# Nanobody variants against the ribosomal processing protease Prp

## Target and site

The target was Prp, a cysteine protease from Eubacteriales that trims the ribosomal protein bL27 before it joins the ribosome. The binder was a nanobody (VHH). Everything below, structures and outcomes alike, was computed; any change in binding is a prediction, and none was measured.

Target sequence: MIRVKVYKSNEGKIQGFKCFGHAGYAYAGEDIVCAAVSMLVINTINSIEKFLPEEHFTVKTDEESGLIDFKFSNDPSEKAELLLNSMVLGLQTVEKNYESKYVKLEF

Starting binder: QVQLQESGGGLVMTGGSLRLSCAVSGRTSSVYGYAWFRQAPGKEREFVSGMVIINGRTYSADSVKDRFTISRDKTKNTVYLQMNSLKPEDTAVYYCAAEEEYINGLIADPSEYDYWGQGTQVTVSS

Here is the predicted structure of the unmutated complex.
Amino acid sequence: MIRVKVYKSNEGKIQGFKCFGHAGYAYAGEDIVCAAVSMLVINTINSIEKFLPEEHFTVKTDEESGLIDFKFSNDPSEKAELLLNSMVLGLQTVEKNYESKYVKLEF
Amino acid sequence: QVQLQESGGGLVMTGGSLRLSCAVSGRTSSVYGYAWFRQAPGKEREFVSGMVIINGRTYSADSVKDRFTISRDKTKNTVYLQMNSLKPEDTAVYYCAAEEEYINGLIADPSEYDYWGQGTQVTVSS
């Protein structure tokens, strides 16, 4: 199972996310659930880096655990928040389509 | 702990090619990125080329952009620097480096890298 923790401020503003684990839907290299989650997460990080280069963030990863831990260093811009909320929407769609068996979001 | 060991340095003629290797060992799963730096006599250590593991993106200093290529063989746990069209200005000690935490905008900053090799000498003669 992939677990996604969404970081929020006291005011409910998205501050980052942490995902870890493996979907376990199929064999490595054939796991379409794992591929969908990875693409959503990686594309979001790449989009912030490419389009919003002024945003300050850190990333930690671990290939064995499937860890990606993304944190804004300061409050994100509205555009950065939109990109993260777009990623969350996509992840919620995957969670729902597979009945929360392979992906689970926590807030 | 991550350990890095460079090899493949040596003497090469102007216009020649050389491939540096960096053997990576230890807890490599937590590495976010690898880079090559170089230091010429009397100069500061400067960024050459780097890569990010999760997306495979690579970055290079303008002075080497079309001549040097960083790559990684995951099965051998080895990072490479392919150096083509070598010039006397490329003469330096080349260092392999690894980082566990990425801070955006700092890929070229030596302070971003947690682990370093001992270096390998590259000498380009005319």

Residues are numbered sequentially along each chain shown, not by an antibody scheme. The site on the target combined a helix (Ile42 to Lys50), a strand (Phe57 to Asp62), Ile68 and the connecting loops. It offered greasy side chains, notably Ile42, Phe57 and Val59, among many acids, including Glu49, Asp62 and Glu63.

In the starting model, binder CDR3 ran beside the target strand, with backbone hydrogen bonds from Tyr102 and Asn104. CDR1 met Val59 to Glu64, CDR2 faced the helix, and framework Arg72 and Lys74 paired with Glu63. Each variant below was compared with the parent sequence, meaning the best design so far, and its replacements were kept only if it was predicted to bind better.

## Tyr32 to Leu, Asn55 to Glu, Tyr102 to Val

Binder Tyr32 (CDR1) rested on target Val59 and Thr61, and Asn55 (CDR2) hydrogen-bonded to Asn46. Tyr102 (CDR3) hydrogen-bonded to Glu49, lay against Glu49, Phe57 and Val59, and shared a backbone hydrogen bond with Val59. With all three replacements introduced, binding to the target was predicted to weaken greatly. The model gave no reliable placement, so the new contacts cannot be read. A likely factor was the loss of two aromatic rings, though the three effects cannot be separated.

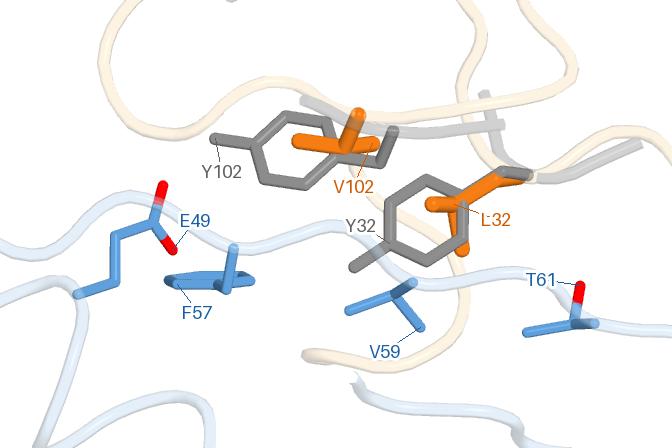
Tyr32 to Leu and Tyr102 to Val near target Glu49, Phe57, Val59 and Thr61, with the old side chains gray, the new ones orange and the target's residues blue. Dashes in these pictures mark polar contacts in a single prediction; a bond that most other predictions lack is treated as absent in the text.

## Arg57 to Asn

Arg57, in CDR2, formed a salt bridge with target Glu49. Arg57 to Asn: predicted binding held about steady versus the parent sequence, which was left unchanged. Asn57 only grazed Asn46, while binder Ile54 gained contact with Ile42 and Ile68. Those new nonpolar contacts may have offset the lost charge pairing.

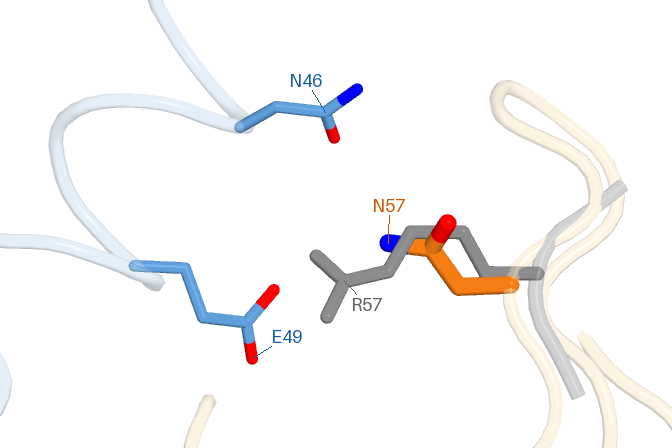
Arg57 to Asn beside target Asn46 and Glu49.

## Ser29 to Ala, Tyr32 to Asp, Ile54 to Asp

Ser29, in CDR1, hydrogen-bonded to target Asp62, shared a backbone hydrogen bond with Glu63 and touched Glu64. Tyr32 covered Val59 and Thr61, and Ile54 (CDR2) sat against Thr61. In this triple variant, predicted recognition of the target was far poorer, and no dependable pose emerged. The two aspartates probably cost nonpolar contact, since each put a small charged group where a larger side chain had rested.

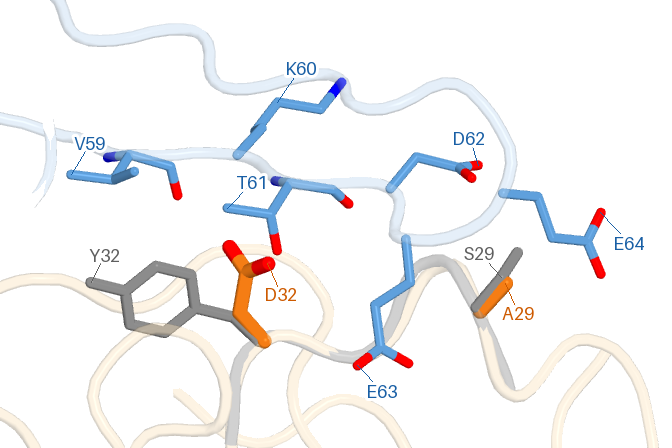
Ser29 to Ala and Tyr32 to Asp, laid onto the earlier pose, near target Val59 to Glu64.

## Ser29 to Thr, Val31 to Tyr, Glu101 to Tyr

Ser29 held the Asp62 to Glu64 stretch as before. Val31 merely brushed target Thr61, and Glu101, in CDR3, lay along Thr58 and Lys60. Here the replacements lowered predicted binding by a wide margin. The variant's contacts could not be resolved. One plausible contributor was position 101, where tyrosine removed a negative charge close to the positive Lys60.

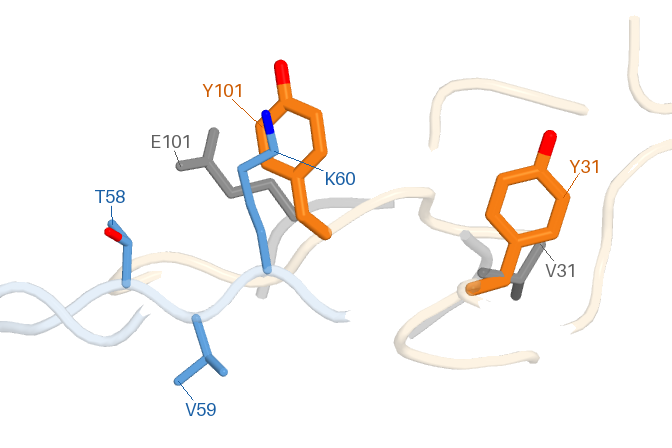
Val31 to Tyr and Glu101 to Tyr, laid onto the earlier pose, near target Thr58, Val59 and Lys60.

## Asn55 to Arg, Tyr102 to Leu, Asn104 to Val

Asn55 hydrogen-bonded to target Asn46, and Tyr102 made its contacts with Glu49, Phe57 and Val59. The Asn104 side chain hydrogen-bonded to the backbone of Glu55 and Phe57; the residue also touched Phe57 and paired with it backbone to backbone. When these replacements were introduced, binding was predicted to weaken greatly. No pose could be trusted. Leucine and valine have no polar side-chain groups, so the side-chain hydrogen bonds at 102 and 104 were presumably lost.

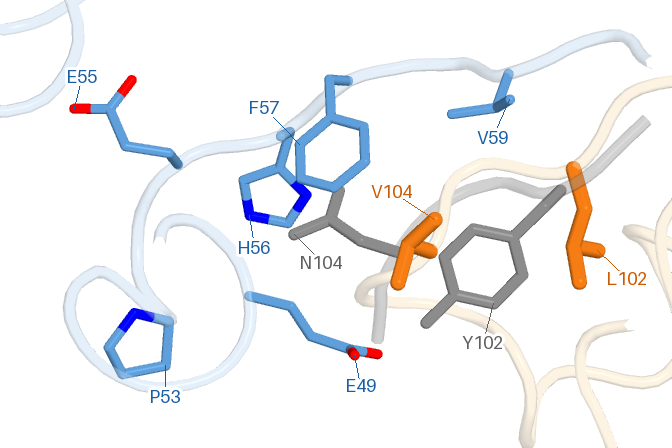
Tyr102 to Leu and Asn104 to Val near target Glu49, Pro53, Glu55, His56, Phe57 and Val59.

## Glu99 to Met, Ile103 to Val

Both residues are in CDR3. Glu99 had no lasting contact with the target, and Ile103 only skimmed Phe57 and Thr58. Glu99 to Met with Ile103 to Val: predicted binding improved over the parent sequence, and both replacements were carried forward. The new residues touched the target no more than the old ones had, so the contacts do not explain the gain.

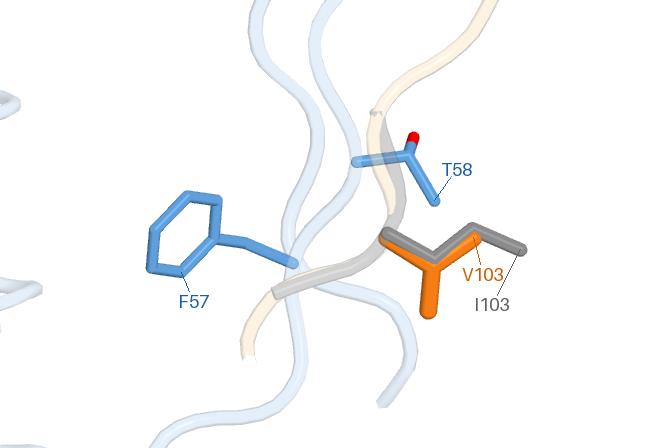
Ile103 to Val beside target Phe57 and Thr58.

## Ser29 to Leu, Arg57 to Leu

Ser29 still bound Asp62, Glu63 and Glu64. In the new parent's model, Arg57 no longer bridged to Glu49 and just grazed Asn46. In the double variant, predicted recognition of the target was far poorer. Leu29 kept its backbone hydrogen bond with Glu63 and lay against Glu63 and Glu64, but the bond to Asp62 was gone. Leu57 touched as little as Arg57 had. A nonpolar leucine among acids is a likely part of the problem, though the pair was not separated.

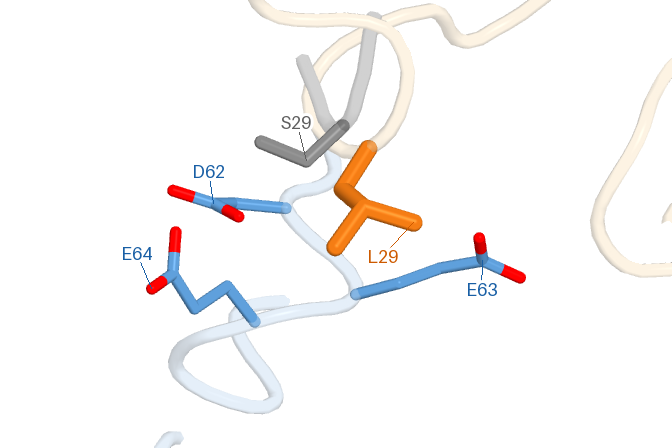
Ser29 to Leu among target Asp62, Glu63 and Glu64.

## Arg27 to Lys, Tyr32 to Trp, Tyr102 to Ser

Arg27, in CDR1, had no stable target contact. Tyr32 rested on Val59 and Thr61, and Tyr102 served Glu49, Phe57 and Val59. Here the replacements lowered predicted binding sharply, with no clear pose to inspect. Serine keeps a hydroxyl but has no ring, so it probably could not fill the space beside Phe57.

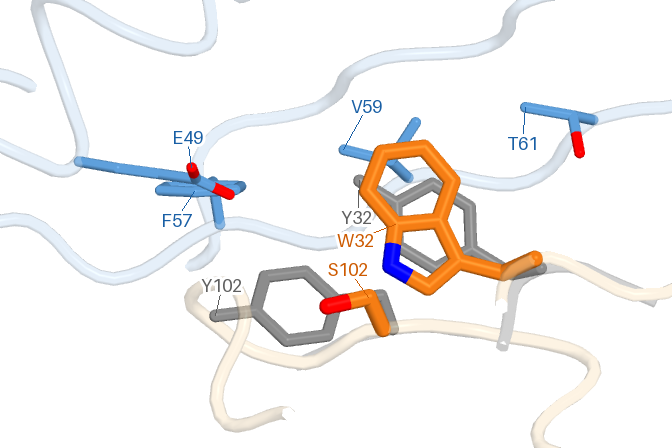
Tyr32 to Trp and Tyr102 to Ser near target Glu49, Phe57, Val59 and Thr61.

## Ile54 to Lys, Arg57 to Ser

Ile54 now nestled against target Ile42 and Ile68, while Arg57 grazed Asn46. With both replacements introduced, binding was predicted to weaken greatly. The contacts were not resolved. Lysine places a charge where isoleucine had met two greasy side chains, a probable cost, although Ser57 changed at the same time.

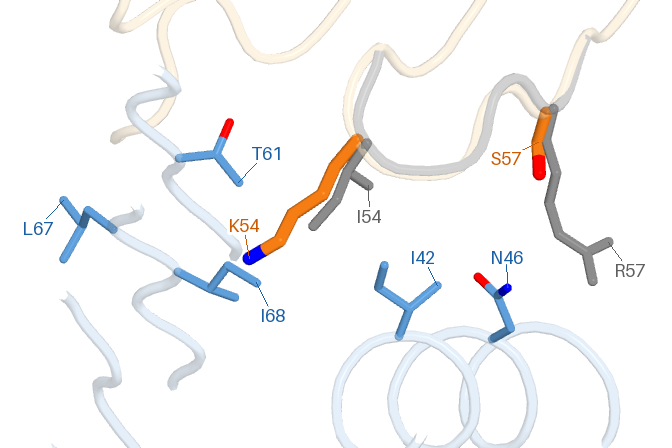
Ile54 to Lys and Arg57 to Ser, laid onto the earlier pose, near target Ile42, Asn46, Thr61, Leu67 and Ile68.

## Ser30 to Phe, Tyr32 to Arg

Ser30, in CDR1, lightly touched target Thr61 and Asp62, next to Tyr32 on Val59 and Thr61. Ser30 to Phe with Tyr32 to Arg: predicted binding deteriorated badly versus the parent sequence. No settled arrangement was found. Arginine might have suited the nearby acids, but it lacks the aromatic ring that had covered Val59, which may have mattered more.

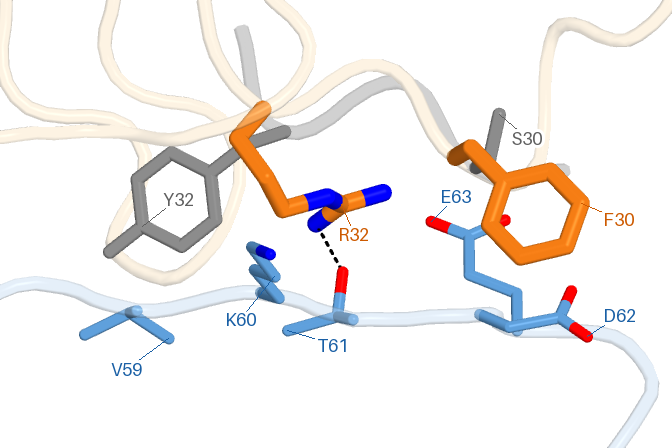
Ser30 to Phe and Tyr32 to Arg near target Val59 to Glu63.

## Ser30 to Gly, Arg57 to Leu, Asn104 to Arg

Ser30 and Arg57 made only passing contact, with Thr61 and Asp62 and with Asn46. Asn104 hydrogen-bonded through its side chain to the backbone of Glu55, and it touched and backbone-paired with Phe57. In this variant, predicted recognition of the target was better, and all three replacements joined the parent sequence.

Arg104 formed a salt bridge with Glu49, reached the backbone of Glu49, Leu52 and Glu55 with its side chain, and lay against Glu49, Pro53 and Phe57, keeping the backbone pairing. Gly30 and Leu57 still touched little. Arginine's length and positive charge suit this acidic corner, but the gain belongs to the trio.

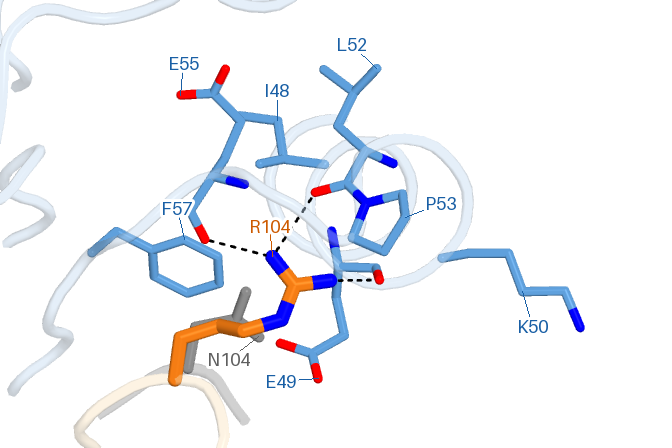
Asn104 to Arg among target Ile48, Glu49, Lys50, Leu52, Pro53, Glu55 and Phe57.

## Ile53 to Arg, Asn55 to Leu, Tyr102 to Met

Ile53, in CDR2, hardly met target Glu63. Asn55 hydrogen-bonded to Asn46 and lay against it, and Tyr102 kept its bonds to Glu49 and Val59 and its contact with Phe57. Here the replacements lowered predicted binding by a large amount, again without a readable pose. Neither leucine nor methionine can replace the side-chain hydrogen bonds of the residues they displaced, a plausible reason.

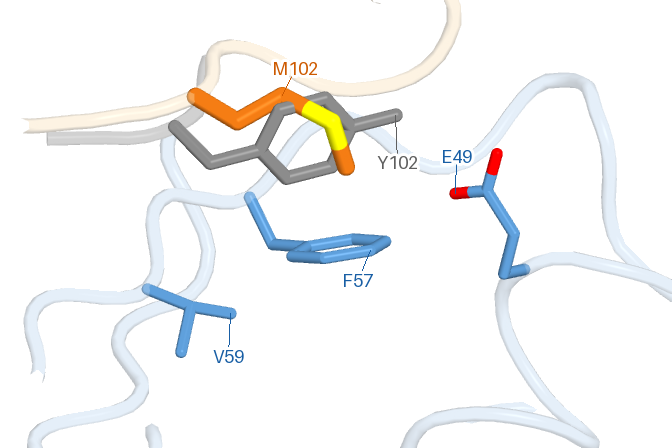
Tyr102 to Met beside target Glu49, Phe57 and Val59.

## Tyr102 to Arg

This replacement tested Tyr102 alone, with its hydrogen bond to Glu49, its contact with Glu49 and Phe57, and its backbone pairing with Val59. With arginine introduced, binding to the target was predicted to weaken greatly. Arg102 kept the backbone pairing and gained a salt bridge with Glu49, but contact with Phe57 disappeared. Binder Arg104 also lost its hold on Leu52 and Pro53. The charge evidently did not make up for the missing ring.

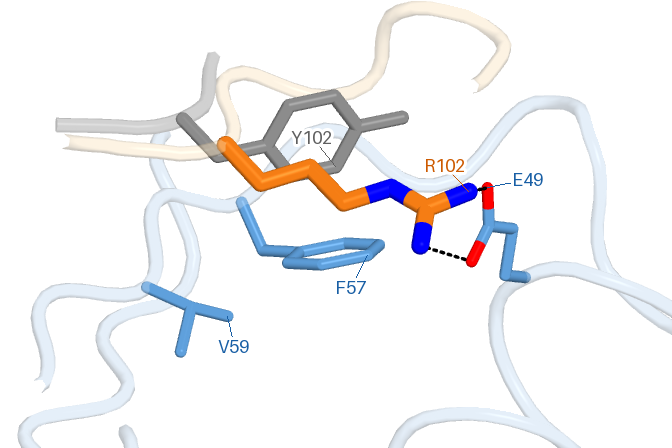
Tyr102 to Arg beside target Glu49, Phe57 and Val59.

## Ile53 to Asn, Glu101 to Asp, Tyr102 to Phe

Ile53 made slight contact with Glu63, Glu101 lay along Thr58 and Lys60, and Tyr102 was bound as before. Ile53 to Asn, Glu101 to Asp and Tyr102 to Phe: predicted binding deteriorated severely versus the parent sequence. Phe102 still covered Phe57 and Val59 and kept the backbone pairing, but the hydrogen bond to Glu49 was missing. The shorter Asp101 merely brushed Val59 and Lys60. The missing hydroxyl at 102 is a reasonable suspect, with Asp101 a possible second.

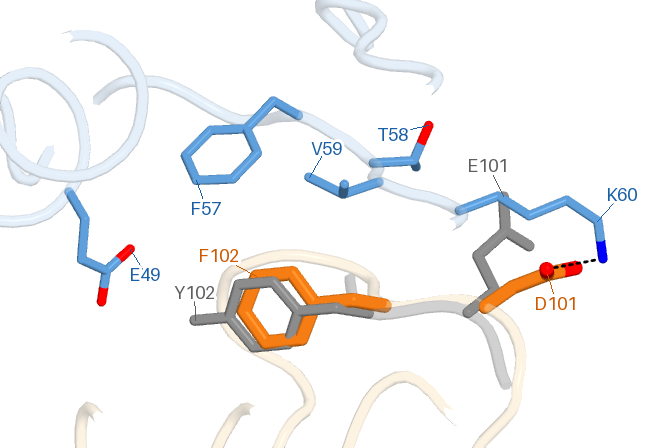
Glu101 to Asp and Tyr102 to Phe near target Glu49 and Phe57 to Lys60.

## Ser29 to His, Glu100 to Asp, Arg104 to Trp

Ser29 held Asp62 to Glu64, Glu100 (CDR3) skimmed Val59 and Lys60, and Arg104 gripped Glu49 and the loop through Glu55. In the triple variant, predicted recognition of the target was far poorer, and the pose was unclear. Tryptophan is large but uncharged, so the salt bridge with Glu49 could not have survived, a likely contributor.

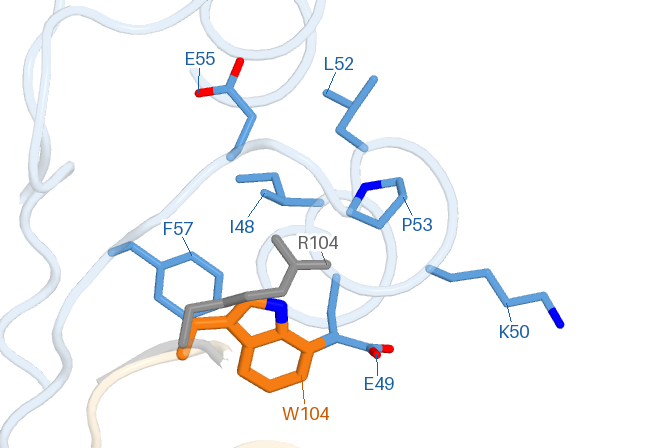
Arg104 to Trp among target Ile48, Glu49, Lys50, Leu52, Pro53, Glu55 and Phe57.

## Tyr32 to Trp, Leu57 to Ile, Tyr102 to His

Tyr32 covered Val59 and Thr61, Leu57 just reached Asn46 and Glu49, and Tyr102 sat between Glu49 and Phe57. Here the replacements lowered predicted binding strongly. The new contacts were not resolved. Both tyrosines gave way to aromatic residues of a different size, tryptophan larger and histidine smaller, which suggests that a ring of any kind was not enough.

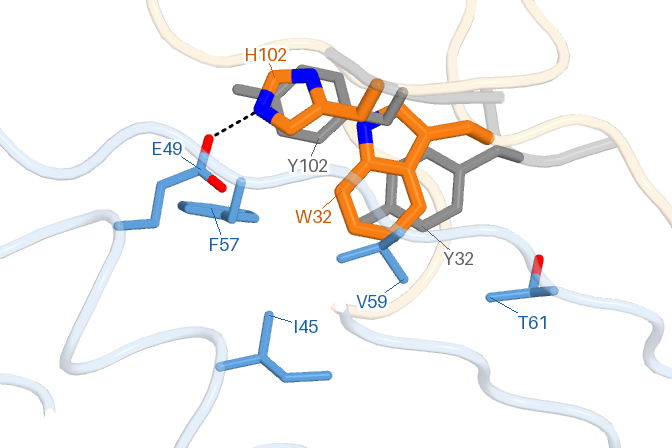
Tyr32 to Trp and Tyr102 to His near target Ile45, Glu49, Phe57, Val59 and Thr61.

## Tyr32 to Leu, Tyr102 to Phe, Arg104 to Leu

These three residues carried the contacts with Val59 and Thr61, with Glu49 and Phe57, and with Glu49 and the Leu52 to Glu55 loop. With all three replaced, binding was predicted to weaken greatly, and no pose was dependable. The changes removed two hydroxyls and a positive charge, so lost polar contacts are the simplest inference.

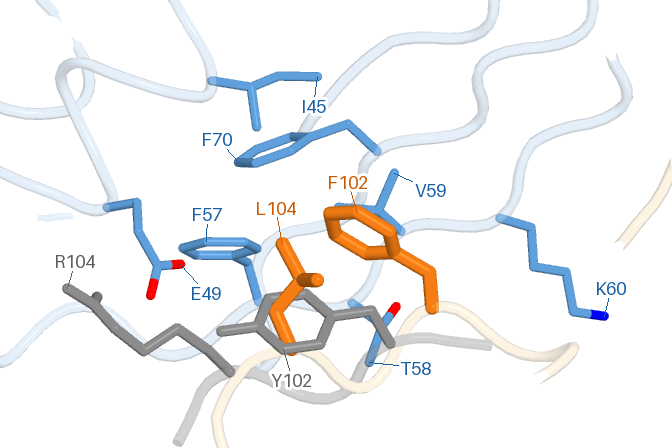
Tyr102 to Phe and Arg104 to Leu, laid onto the earlier pose, near target Ile45, Glu49, Phe57 to Lys60 and Phe70.

## Asn55 to Gln

Asn55 hydrogen-bonded to target Asn46 and lay against it. Asn55 to Gln: predicted binding improved over the parent sequence, and Gln55 was carried forward. Its side chain hydrogen-bonded to both Asn46 and Glu49, its backbone also bonded to Asn46, and it touched Ile45. Leu57 gained contact with Glu49. Glutamine has the same amide on a longer chain, which probably explains the added reach.

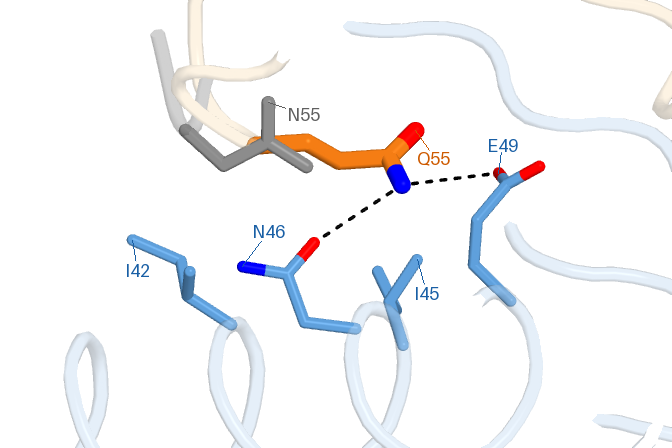
Asn55 to Gln near target Ile42, Ile45, Asn46 and Glu49.

## Gln55 to Thr, Tyr102 to Trp, Arg104 to Lys

Gln55 bridged Asn46 and Glu49, Tyr102 bound Glu49, Phe57 and Val59, and Arg104 held Glu49 and the nearby loop. In this variant, predicted recognition of the target was much poorer, with no reliable pose. Lysine preserves the charge at 104 but offers fewer hydrogen bonds than arginine, and threonine is shorter than glutamine. Either could have contributed, as could Trp102.

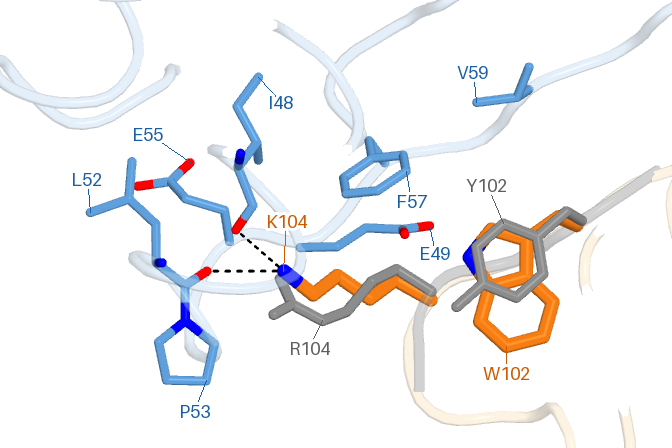
Tyr102 to Trp and Arg104 to Lys among target Ile48, Glu49, Leu52, Pro53, Glu55, Phe57 and Val59.

## The best design

The best design was the parent sequence with Gln55. It differed from the starting binder by Gly30, Gln55, Leu57, Met99, Val103 and Arg104, and was predicted to bind far better.

Final binder: QVQLQESGGGLVMTGGSLRLSCAVSGRTSGVYGYAWFRQAPGKEREFVSGMVIIQGLTYSADSVKDRFTISRDKTKNTVYLQMNSLKPEDTAVYYCAAMEEYVRGLIADPSEYDYWGQGTQVTVSS

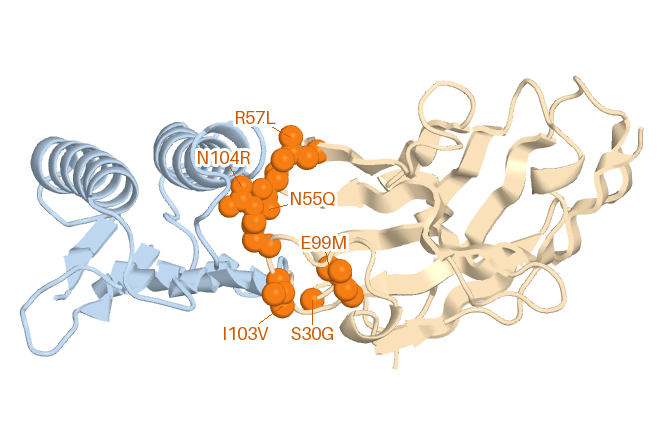
The whole final complex, with the target pale blue, the binder pale orange and the side chains that differ from the start shown as orange spheres.

## What this target wants from a binder

The predictions favor a tyrosine at binder position 102, placed to meet Glu49 and Phe57 together. Arginine alone was predicted to be much worse there, and every other residue tried fared badly in company. At 104 they favor arginine, long and positive, facing Glu49 and the Leu52 to Glu55 loop; its gain came with two other changes, and valine, leucine, tryptophan and lysine appeared only in poor combinations. At 55 they favor glutamine, whose benefit was seen in isolation.

The support for other positions is less direct, because their replacements were tested in groups. Keeping Ser29 by Asp62 and Glu63, Tyr32 over Val59 and Thr61, a nonpolar Ile54 near Ile68, and Glu101 beside Lys60 is the safer choice. Position 57 looks more forgiving: asparagine was neutral in an earlier parent, and leucine sits in the best design. The gain with Met99 and Val103 remains unexplained.

What the predictions advise against is trading the tyrosines for other residues, aromatic ones included, putting charge at 54, or giving up arginine's charge and reach at 104.